User: How can a nanobody grip a surface that mixes charged side chains with greasy ones? My target is a response regulator from Eisenbergiella, possibly just one domain of it.

Target: MEVVIFYDKEAEWYKQCMSEPETDCRLYFRPWEKVYENEWLEEGGPSLAAVVVNGAAGMNCCHEIRKRSRGLPVLWVSDQEGFLAESRRIPVQEFWTQPVSCRLLKRIIQCMLAEYRKSRPSG

Starting nanobody: QVQLVESGGGLVQAEGSLRLSCLVSGDVSEIYFMGWYRQAPGKQREFVARITDDDNILYADSVRGRFTISKDNSKKTLYLQMGSLQPEDTAVYYCRLLSDLFYWGQGTQVTVSS

The two are predicted to dock like this:
């Protein structure tokens, strides 16, 4: 399974500390502005999109993902708890507020993949 | 099977205090996150407080200074000490755990009368 991680400058450090999970999951990082391009959707696209992007840019990134895919699970990690209401309206599947360690982020992603694998047994 | 059991809710007067507990029962290997959420009637569920496996603590702005989250790893129990309670704190309070999966408790009612 493949996971795209959209990030901003504040989140770039995750690239260095997040290794691919030992279980069939490949992580690939993109600057969040790449959400508007087609590249990340090619070849069937990812199994999950993580938006690790502060402020309104993160909200805009989540909206763009949902506009282009109704069914893609979205994780949104923001610096602002006040976005929780909007996260439910978009919707995203998981909304978390910084700080989030690399270890915690990796675990959230793994658990989301496991849960969505169960709900889509013949995908 | 892992279960989260909240206790300590009830009816209390404004400016009062309550202590919520959340017991993790069952065989859980590693706990990455424990937190409290709440849902008032007619509102969406909101974040209250969390503690991570590296002891990072975060509070929602609405409760900072009044509530204190803590844990006892030997008892696998999460606590929320709630002080200076106001009617706006009236809600069902839920415990959440991240381990091998996401887990939610059944909730405990807190009612703050004026």
């Amino acid at each position: 399974m493949e996971v795209v991680i959209f990030y901003d400058k504040e989140a770039e450090w995750y690239k260095q500390c997040m290794s691919e999970p030992e279980t069939d999951c490949r992580l690939y990082f993109r600057p969040w502005e790449k959400v508007y391009e087609n590249e990340w959707l090619e070849e069937g696209g990812p199994s999950l999109a993580a938006v690790v992007v502060n402020g309104a840019a993160g909200m805009n990134c989540c909206h763009e993902i949902r506009k282009r895919s109704r069914g893609l699970p979205v994780l949104w990690v923001s610096d602002q708890e006040g976005f929780l209401a909007e996260s439910r309206r978009i919707p995203v599947q998981e909304f978390w507020t910084q700080p989030v360690s690399c270890r915690l982020l990796k675990r959230i992603i793994q658990c989301m993949l496991a849960e969505y694998r169960k709900s889509r047994p013949s995908g | 099977q892992v279960q989260l059991v909240e206790s300590g809710g009830g009816l209390v007067q404004a400016e009062g205090s309550l202590r919520l507990s959340c017991l993790v029962s069952g065989d859980v290997s590693e706990i990455y996150f424990m937190g409290w959420y709440r849902q008032a009637p007619g509102k969406q569920r909101e974040f209250v407080a969390r503690i991570t496996d590296d002891d990072n603590i975060l509070y929602a702005d609405s409760v900072r200074g009044r509530f204190t989250i803590s844990k006892d790893n030997s008892k696998k129990t999460l606590y929320l000490q709630m002080g200076s309670l106001q009617p706006e704190d009236t809600a069902v309070y839920y415990c959440r755990l991240l381990s091998d999966l996401f887990y939610w408790g059944q909730g405990t009612q807190v009612t703050v009368s004026s």

Expert: It has to bury hydrophobic groups without stranding charges. Here the target offers a helix carrying Arg103, Arg107, Ile108 and Cys111, a strand with Glu94 and Trp96, and a connecting loop. Numbering is sequential along each chain, not by an antibody scheme. All structures and binding effects here are predicted, not measured. Each design is compared with the template, the best sequence so far.

User: What is the expected effect of Y32K+L58S?

Expert: Binding is expected to fall sharply. The binder's Tyr32, in CDR1, lies against target Arg103 and Arg107, and its CDR2 Leu58 against target Thr97. The design has no reliable pose, so new contacts are unknown.

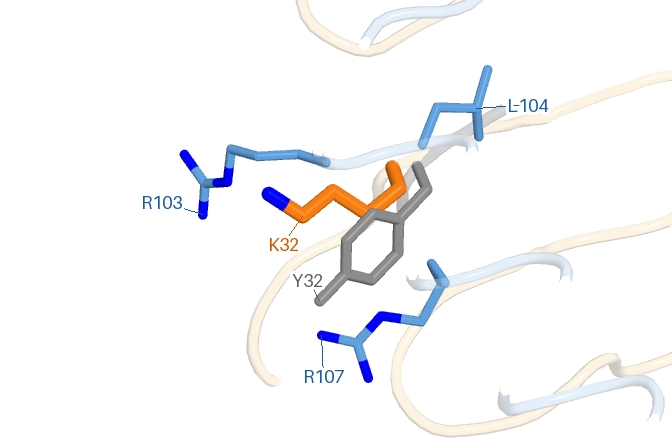
Y32K near target Arg103, Leu104 and Arg107, with the old side chain gray, the new one orange and target residues blue. Throughout, dashed lines are the polar contacts of just the one model drawn; the text counts only contacts that most of the models share.

User: How would Y32K+D54E+L101R change the interaction?

Expert: It would weaken it greatly, by prediction, and no dependable pose emerges. The binder's Asp54 (CDR2) only grazes target Ser101, and its Leu101 (CDR3) only grazes target Cys111 and Lys118. The shared Y32K is a suspect.

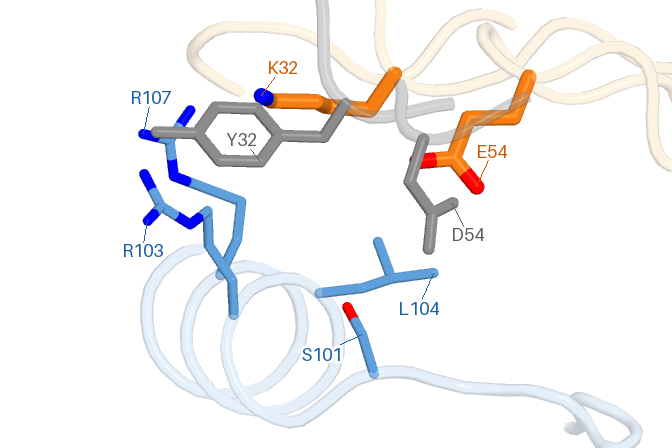
Y32K and D54E with target Ser101, Arg103, Leu104 and Arg107.

User: Is Y32L+L98W+F102L an improvement?

Expert: No, it is a large predicted step backward, with an uncertain pose. In CDR3, the binder's Leu98 and Phe102 cover the target's hydrophobic patch around Ile108 and Cys111. Resizing both may spoil that fit, though Y32L could also contribute.

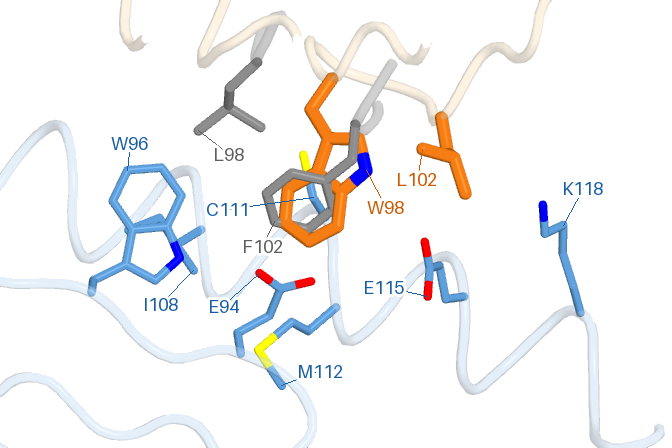
L98W and F102L with target Trp96, Ile108, Cys111 and their neighbors.

User: Evaluate Y32K alone.

Expert: It probably underperforms the template badly, again without a credible pose. This substitution suffices for the predicted loss, plausibly because it puts a positive charge beside the target's arginines.

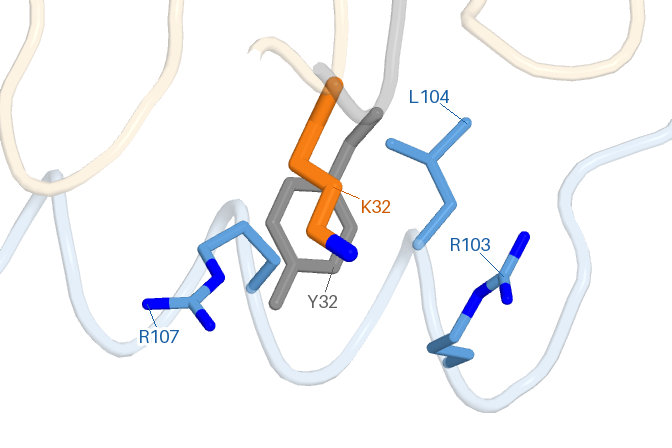
Y32K beside target Arg103, Leu104 and Arg107.

User: Can I order F33M+N56Y+F102A without losing binding?

Expert: No, predicted binding drops. The binder's Met33 keeps phenylalanine's contact with target Trp96, and its Tyr56 gains packing against target Pro99. But its Ala102 reaches only target Cys111, whereas phenylalanine spans from strand to helix. The pose shifts, and binder Arg50 loses its hydrogen bonds to target Thr97 and Pro99. The missing ring is a plausible cause, though not isolated.

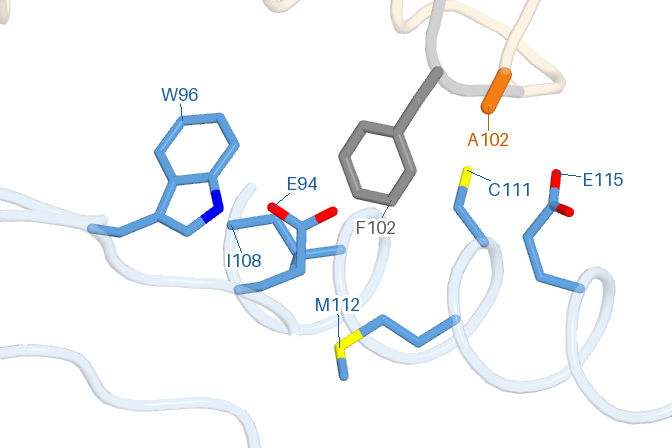
F102A with target Glu94, Trp96, Ile108, Cys111, Met112 and Glu115.

User: What should I expect from R50T+S99T?

Expert: Diminished binding is expected. The binder's Arg50, in CDR2, hydrogen-bonds to the backbone of target Thr97 and Pro99, and threonine seems too short to reach. Binder Thr99, in CDR3, keeps serine's backbone hydrogen bond to target Arg107, so R50T is the likelier cause.

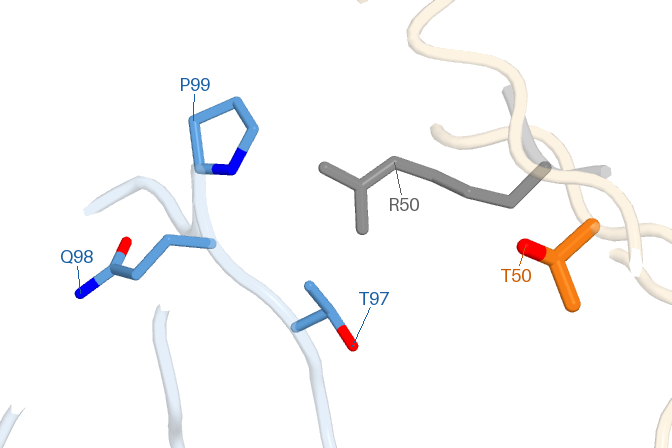
R50T with target Thr97, Gln98 and Pro99.

User: How would Y32K+D54E affect the interaction?

Expert: It would weaken it severely in the model, leaving no trustworthy pose. The added acid does not rescue Y32K, and its own effect cannot be read here.

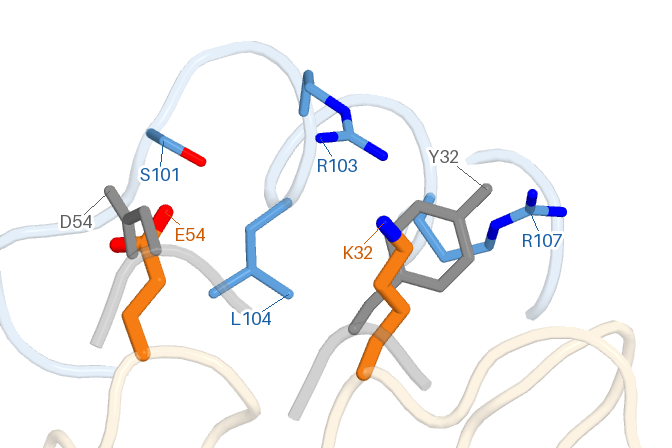
Y32K and D54E near target Ser101, Arg103, Leu104 and Arg107.

User: Does R50Y+N56Y improve on the template?

Expert: No, it is predicted to be far worse. The binder's Tyr50 leans on target Leu104 in place of arginine's backbone bonds, and its Tyr56 finds no lasting partner. The pose moves, and target Arg103 swaps its salt bridge with binder Glu30 for one with binder Asp54.

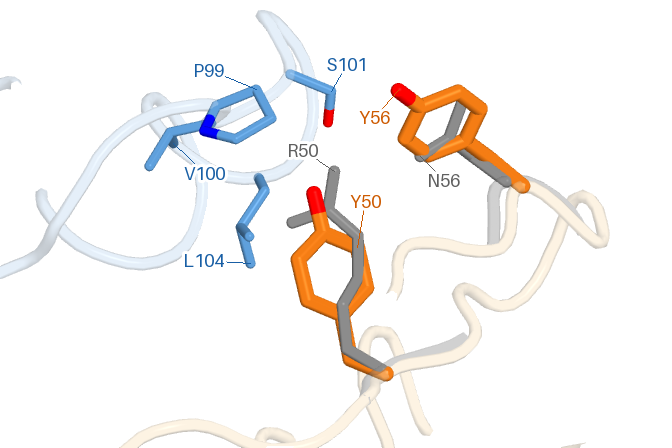
R50Y and N56Y with target Pro99, Val100, Ser101 and Leu104, the old binder laid onto the new pose.

User: How does L101R compare?

Expert: It probably matches the template. Arginine brings a like charge near target Lys118, but the leucine it replaces makes little contact, and this edge position may let the charge stay solvated.

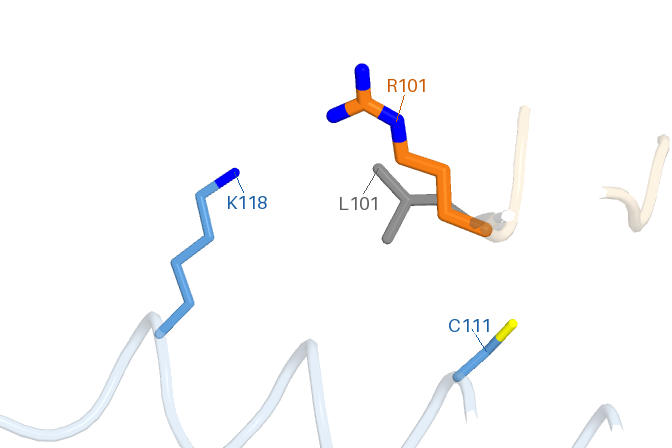
L101R with target Cys111 and Lys118.

User: Is R50Y alone safe to order?

Expert: No, predicted binding falls. The binder's Tyr50 meets target Trp96 and bonds to the backbone of target Thr97, but the bond to target Pro99 is gone. Arginine's long, multiple-donor side chain seems better suited to this stretch of backbone.

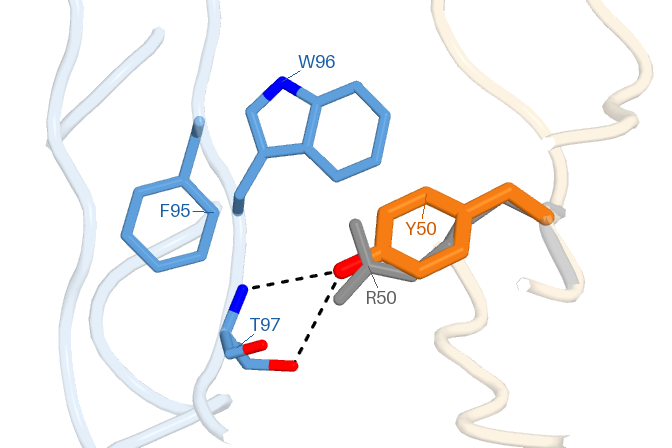
R50Y with target Phe95, Trp96 and Thr97, the old binder laid onto the new pose.

User: What is T52M expected to do?

Expert: It is expected to diminish binding greatly, and the pose becomes unreliable. The binder's Thr52, in CDR2, only brushes target Leu104, so contacts explain little. Methionine may crowd the site or disturb the loop.

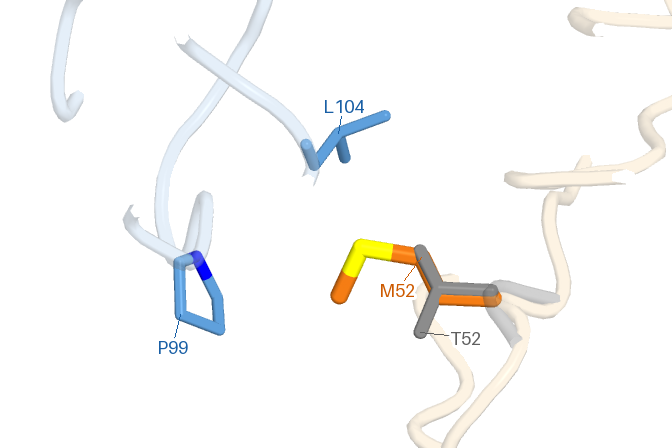
T52M with target Pro99 and Leu104, the variant laid onto the template's pose.

User: How would D54E+N56P change things?

Expert: It would strengthen the predicted interaction, and this design becomes the template. The binder's longer Glu54 hydrogen-bonds to target Ser101 and reaches target Arg103. Its Pro56, like asparagine, only skims target Pro99, but may stiffen CDR2, where binder Asp55 now bonds to the backbone of target Ser101. Neither substitution can take sole credit.

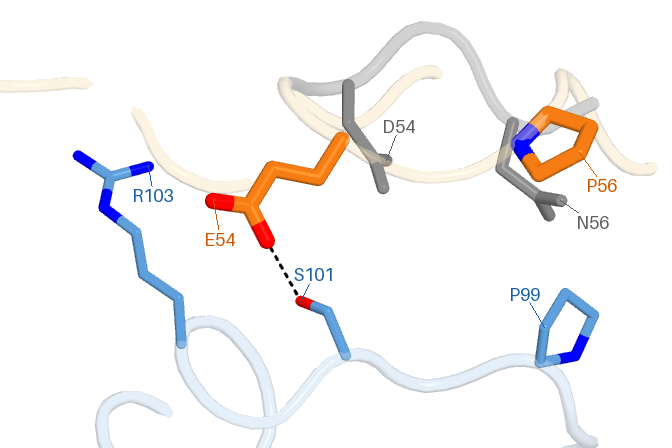
D54E and N56P with target Pro99, Ser101 and Arg103.

User: Is E30D+D55G+L101G an improvement?

Expert: No, it is a predicted step backward. The binder's shorter Asp30, in CDR1, loses the salt bridge to target Arg103, and its Gly55 gives up the hold on target Pro99 and Ser101. Its Gly101 removes only light contacts. The separate costs are unclear.

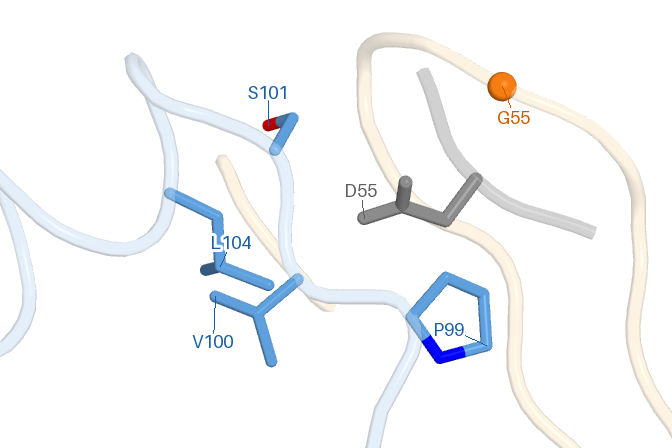
D55G with target Pro99, Val100, Ser101 and Leu104.

User: Evaluate E30D+Y32N+R96Y.

Expert: It probably outperforms the template, and replaces it. The binder's Asp30 and Asn32 largely let go of the target's arginines, while its Phe33 moves from target Trp96 onto Arg103, Leu104 and Arg107. In CDR3, binder Tyr96 trades a salt bridge with target Glu94 for contact with target Trp96. Smaller CDR1 side chains may make room for Phe33, and the tyrosine at binder position 32 is evidently dispensable here.

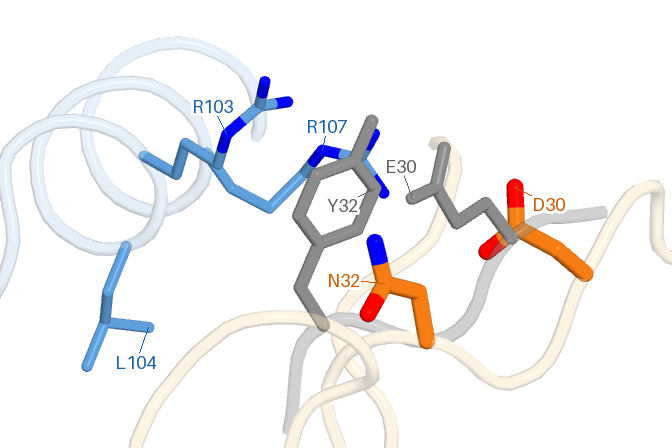
Y32N and E30D with target Arg103, Leu104 and Arg107.

User: Can I order L98I without worry?

Expert: No, predicted binding drops steeply. The binder's Ile98 still touches target Trp96 and Arg107 and keeps the backbone hydrogen bond, but loses target Ile108 and Cys111. Branching nearer the backbone apparently keeps it from filling that patch.

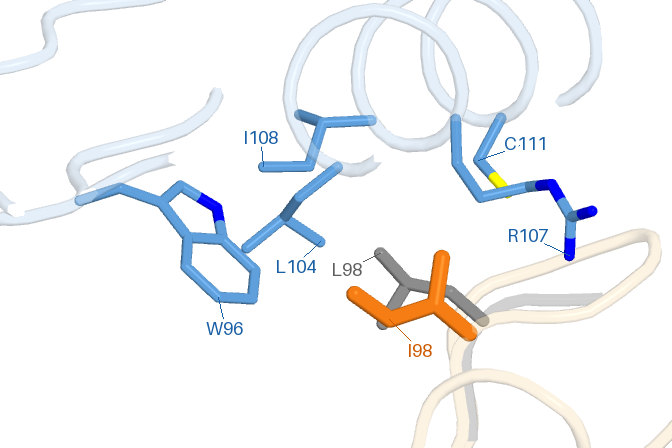
L98I with target Trp96, Leu104, Arg107, Ile108 and Cys111.

User: What is the expected effect of Y96R?

Expert: It is expected to enhance binding greatly, making this the template. The binder's Arg96 restores the salt bridge to target Glu94, and its framework Gln44 and Arg45 gain hydrogen bonds to target Arg88. This suggests the earlier gain came from the CDR1 pair, despite R96Y.

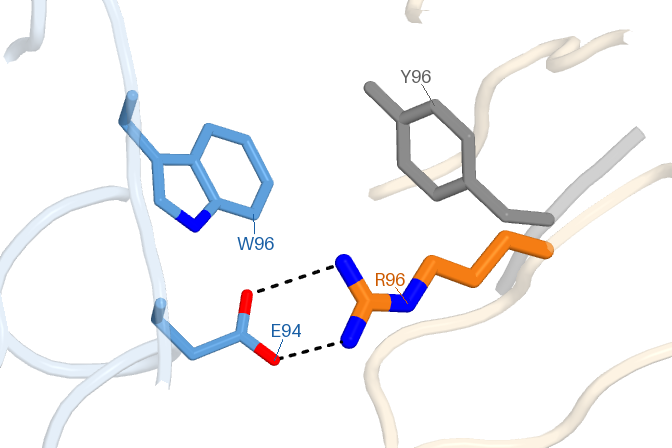
Y96R with target Glu94 and Trp96.

User: How would D55E+R96T alter the interaction?

Expert: It would weaken it, according to the prediction. The binder's Glu55 keeps the hydrogen bond to target Ser101, but its Thr96 cannot pair with target Glu94, and its Arg50 loses the bond to target Thr97. The missing salt bridge is the likelier cause.

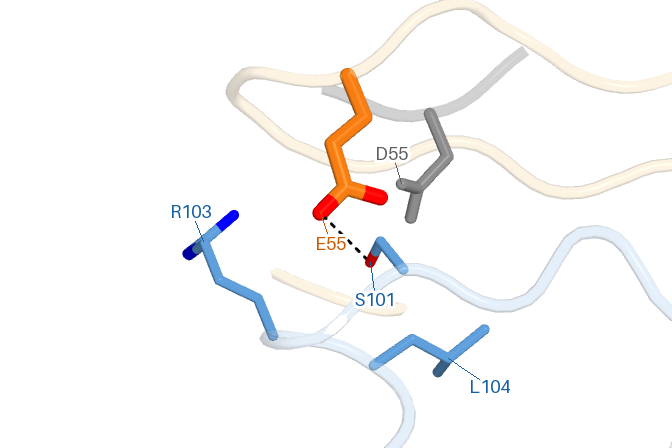
D55E with target Ser101, Arg103 and Leu104.

User: Is D55G+L101G better than the template?

Expert: No, it is predicted to be worse. The binder's Gly55 loses the hydrogen bond to target Ser101, and its Gly101 gives up the packing that leucine now has against target Ala114 and Lys118. Either loss, or looser loops, could be responsible.

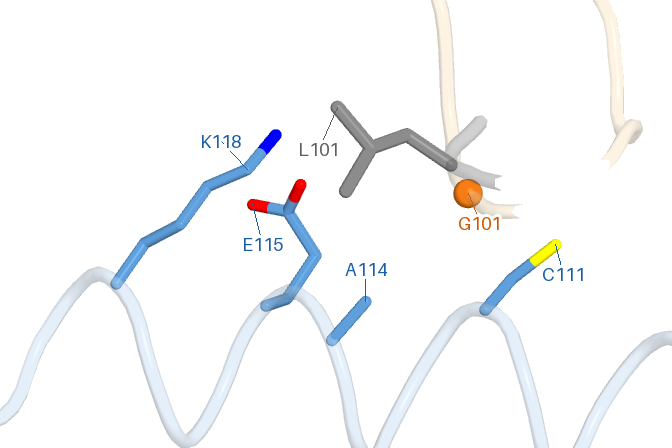
L101G with target Cys111, Ala114, Glu115 and Lys118.

User: How does D100Y fare?

Expert: It probably matches the template, which stays. At this CDR3 position, aspartate and tyrosine alike only skirt target Cys111 and Ala114, so the ring seems to have little to grip.

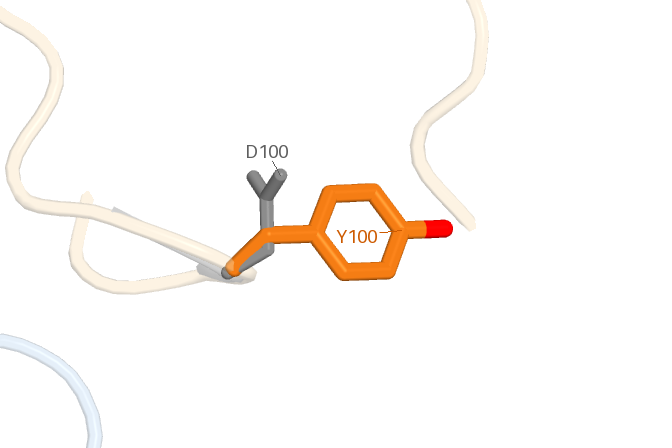
D100Y, with no target residue close enough to draw.

User: Which design is best overall, and what does this target want?

Expert: The best carries E30D+Y32N+D54E+N56P. It is predicted to bind far better than the start, with a confidently modelled interface.

Final nanobody: QVQLVESGGGLVQAEGSLRLSCLVSGDVSDINFMGWYRQAPGKQREFVARITDEDPILYADSVRGRFTISKDNSKKTLYLQMGSLQPEDTAVYYCRLLSDLFYWGQGTQVTVSS

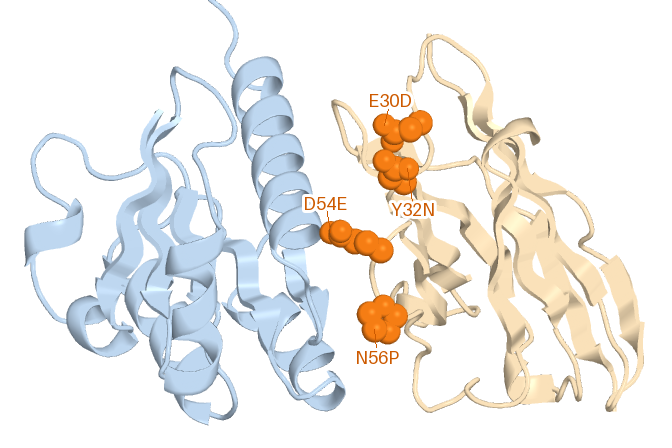
The whole final complex, with the target pale blue, the binder pale orange and side chains that differ from the start as orange spheres.

The predictions favor a closely fitted hydrophobic center: binder Leu98 against target Trp96, Ile108 and Cys111, with the large ring of binder Phe102 alongside, reaching target Met112. Around it they favor two binder arginines, Arg96 for target Glu94 and Arg50 for the backbone of target Thr97 and Pro99.

Near the target's basic helix and its preceding loop, they favor binder acids, with Glu54 forming a salt bridge to target Arg103 and Asp55 bonding to target Ser101. Binder Pro56 accompanies these, and the smaller Asp30 and Asn32 go with Phe33 lying across the target's arginines, although these substitutions are only seen to help in combination.

In the binder, the predictions argue against lysine at 32, methionine at 52, isoleucine at 98, replacing Arg50 or Arg96, shrinking Phe102, and paired glycines at 55 and 101. Its edge positions are more forgiving, accepting tyrosine at 100 or arginine at 101 without predicted gain or loss.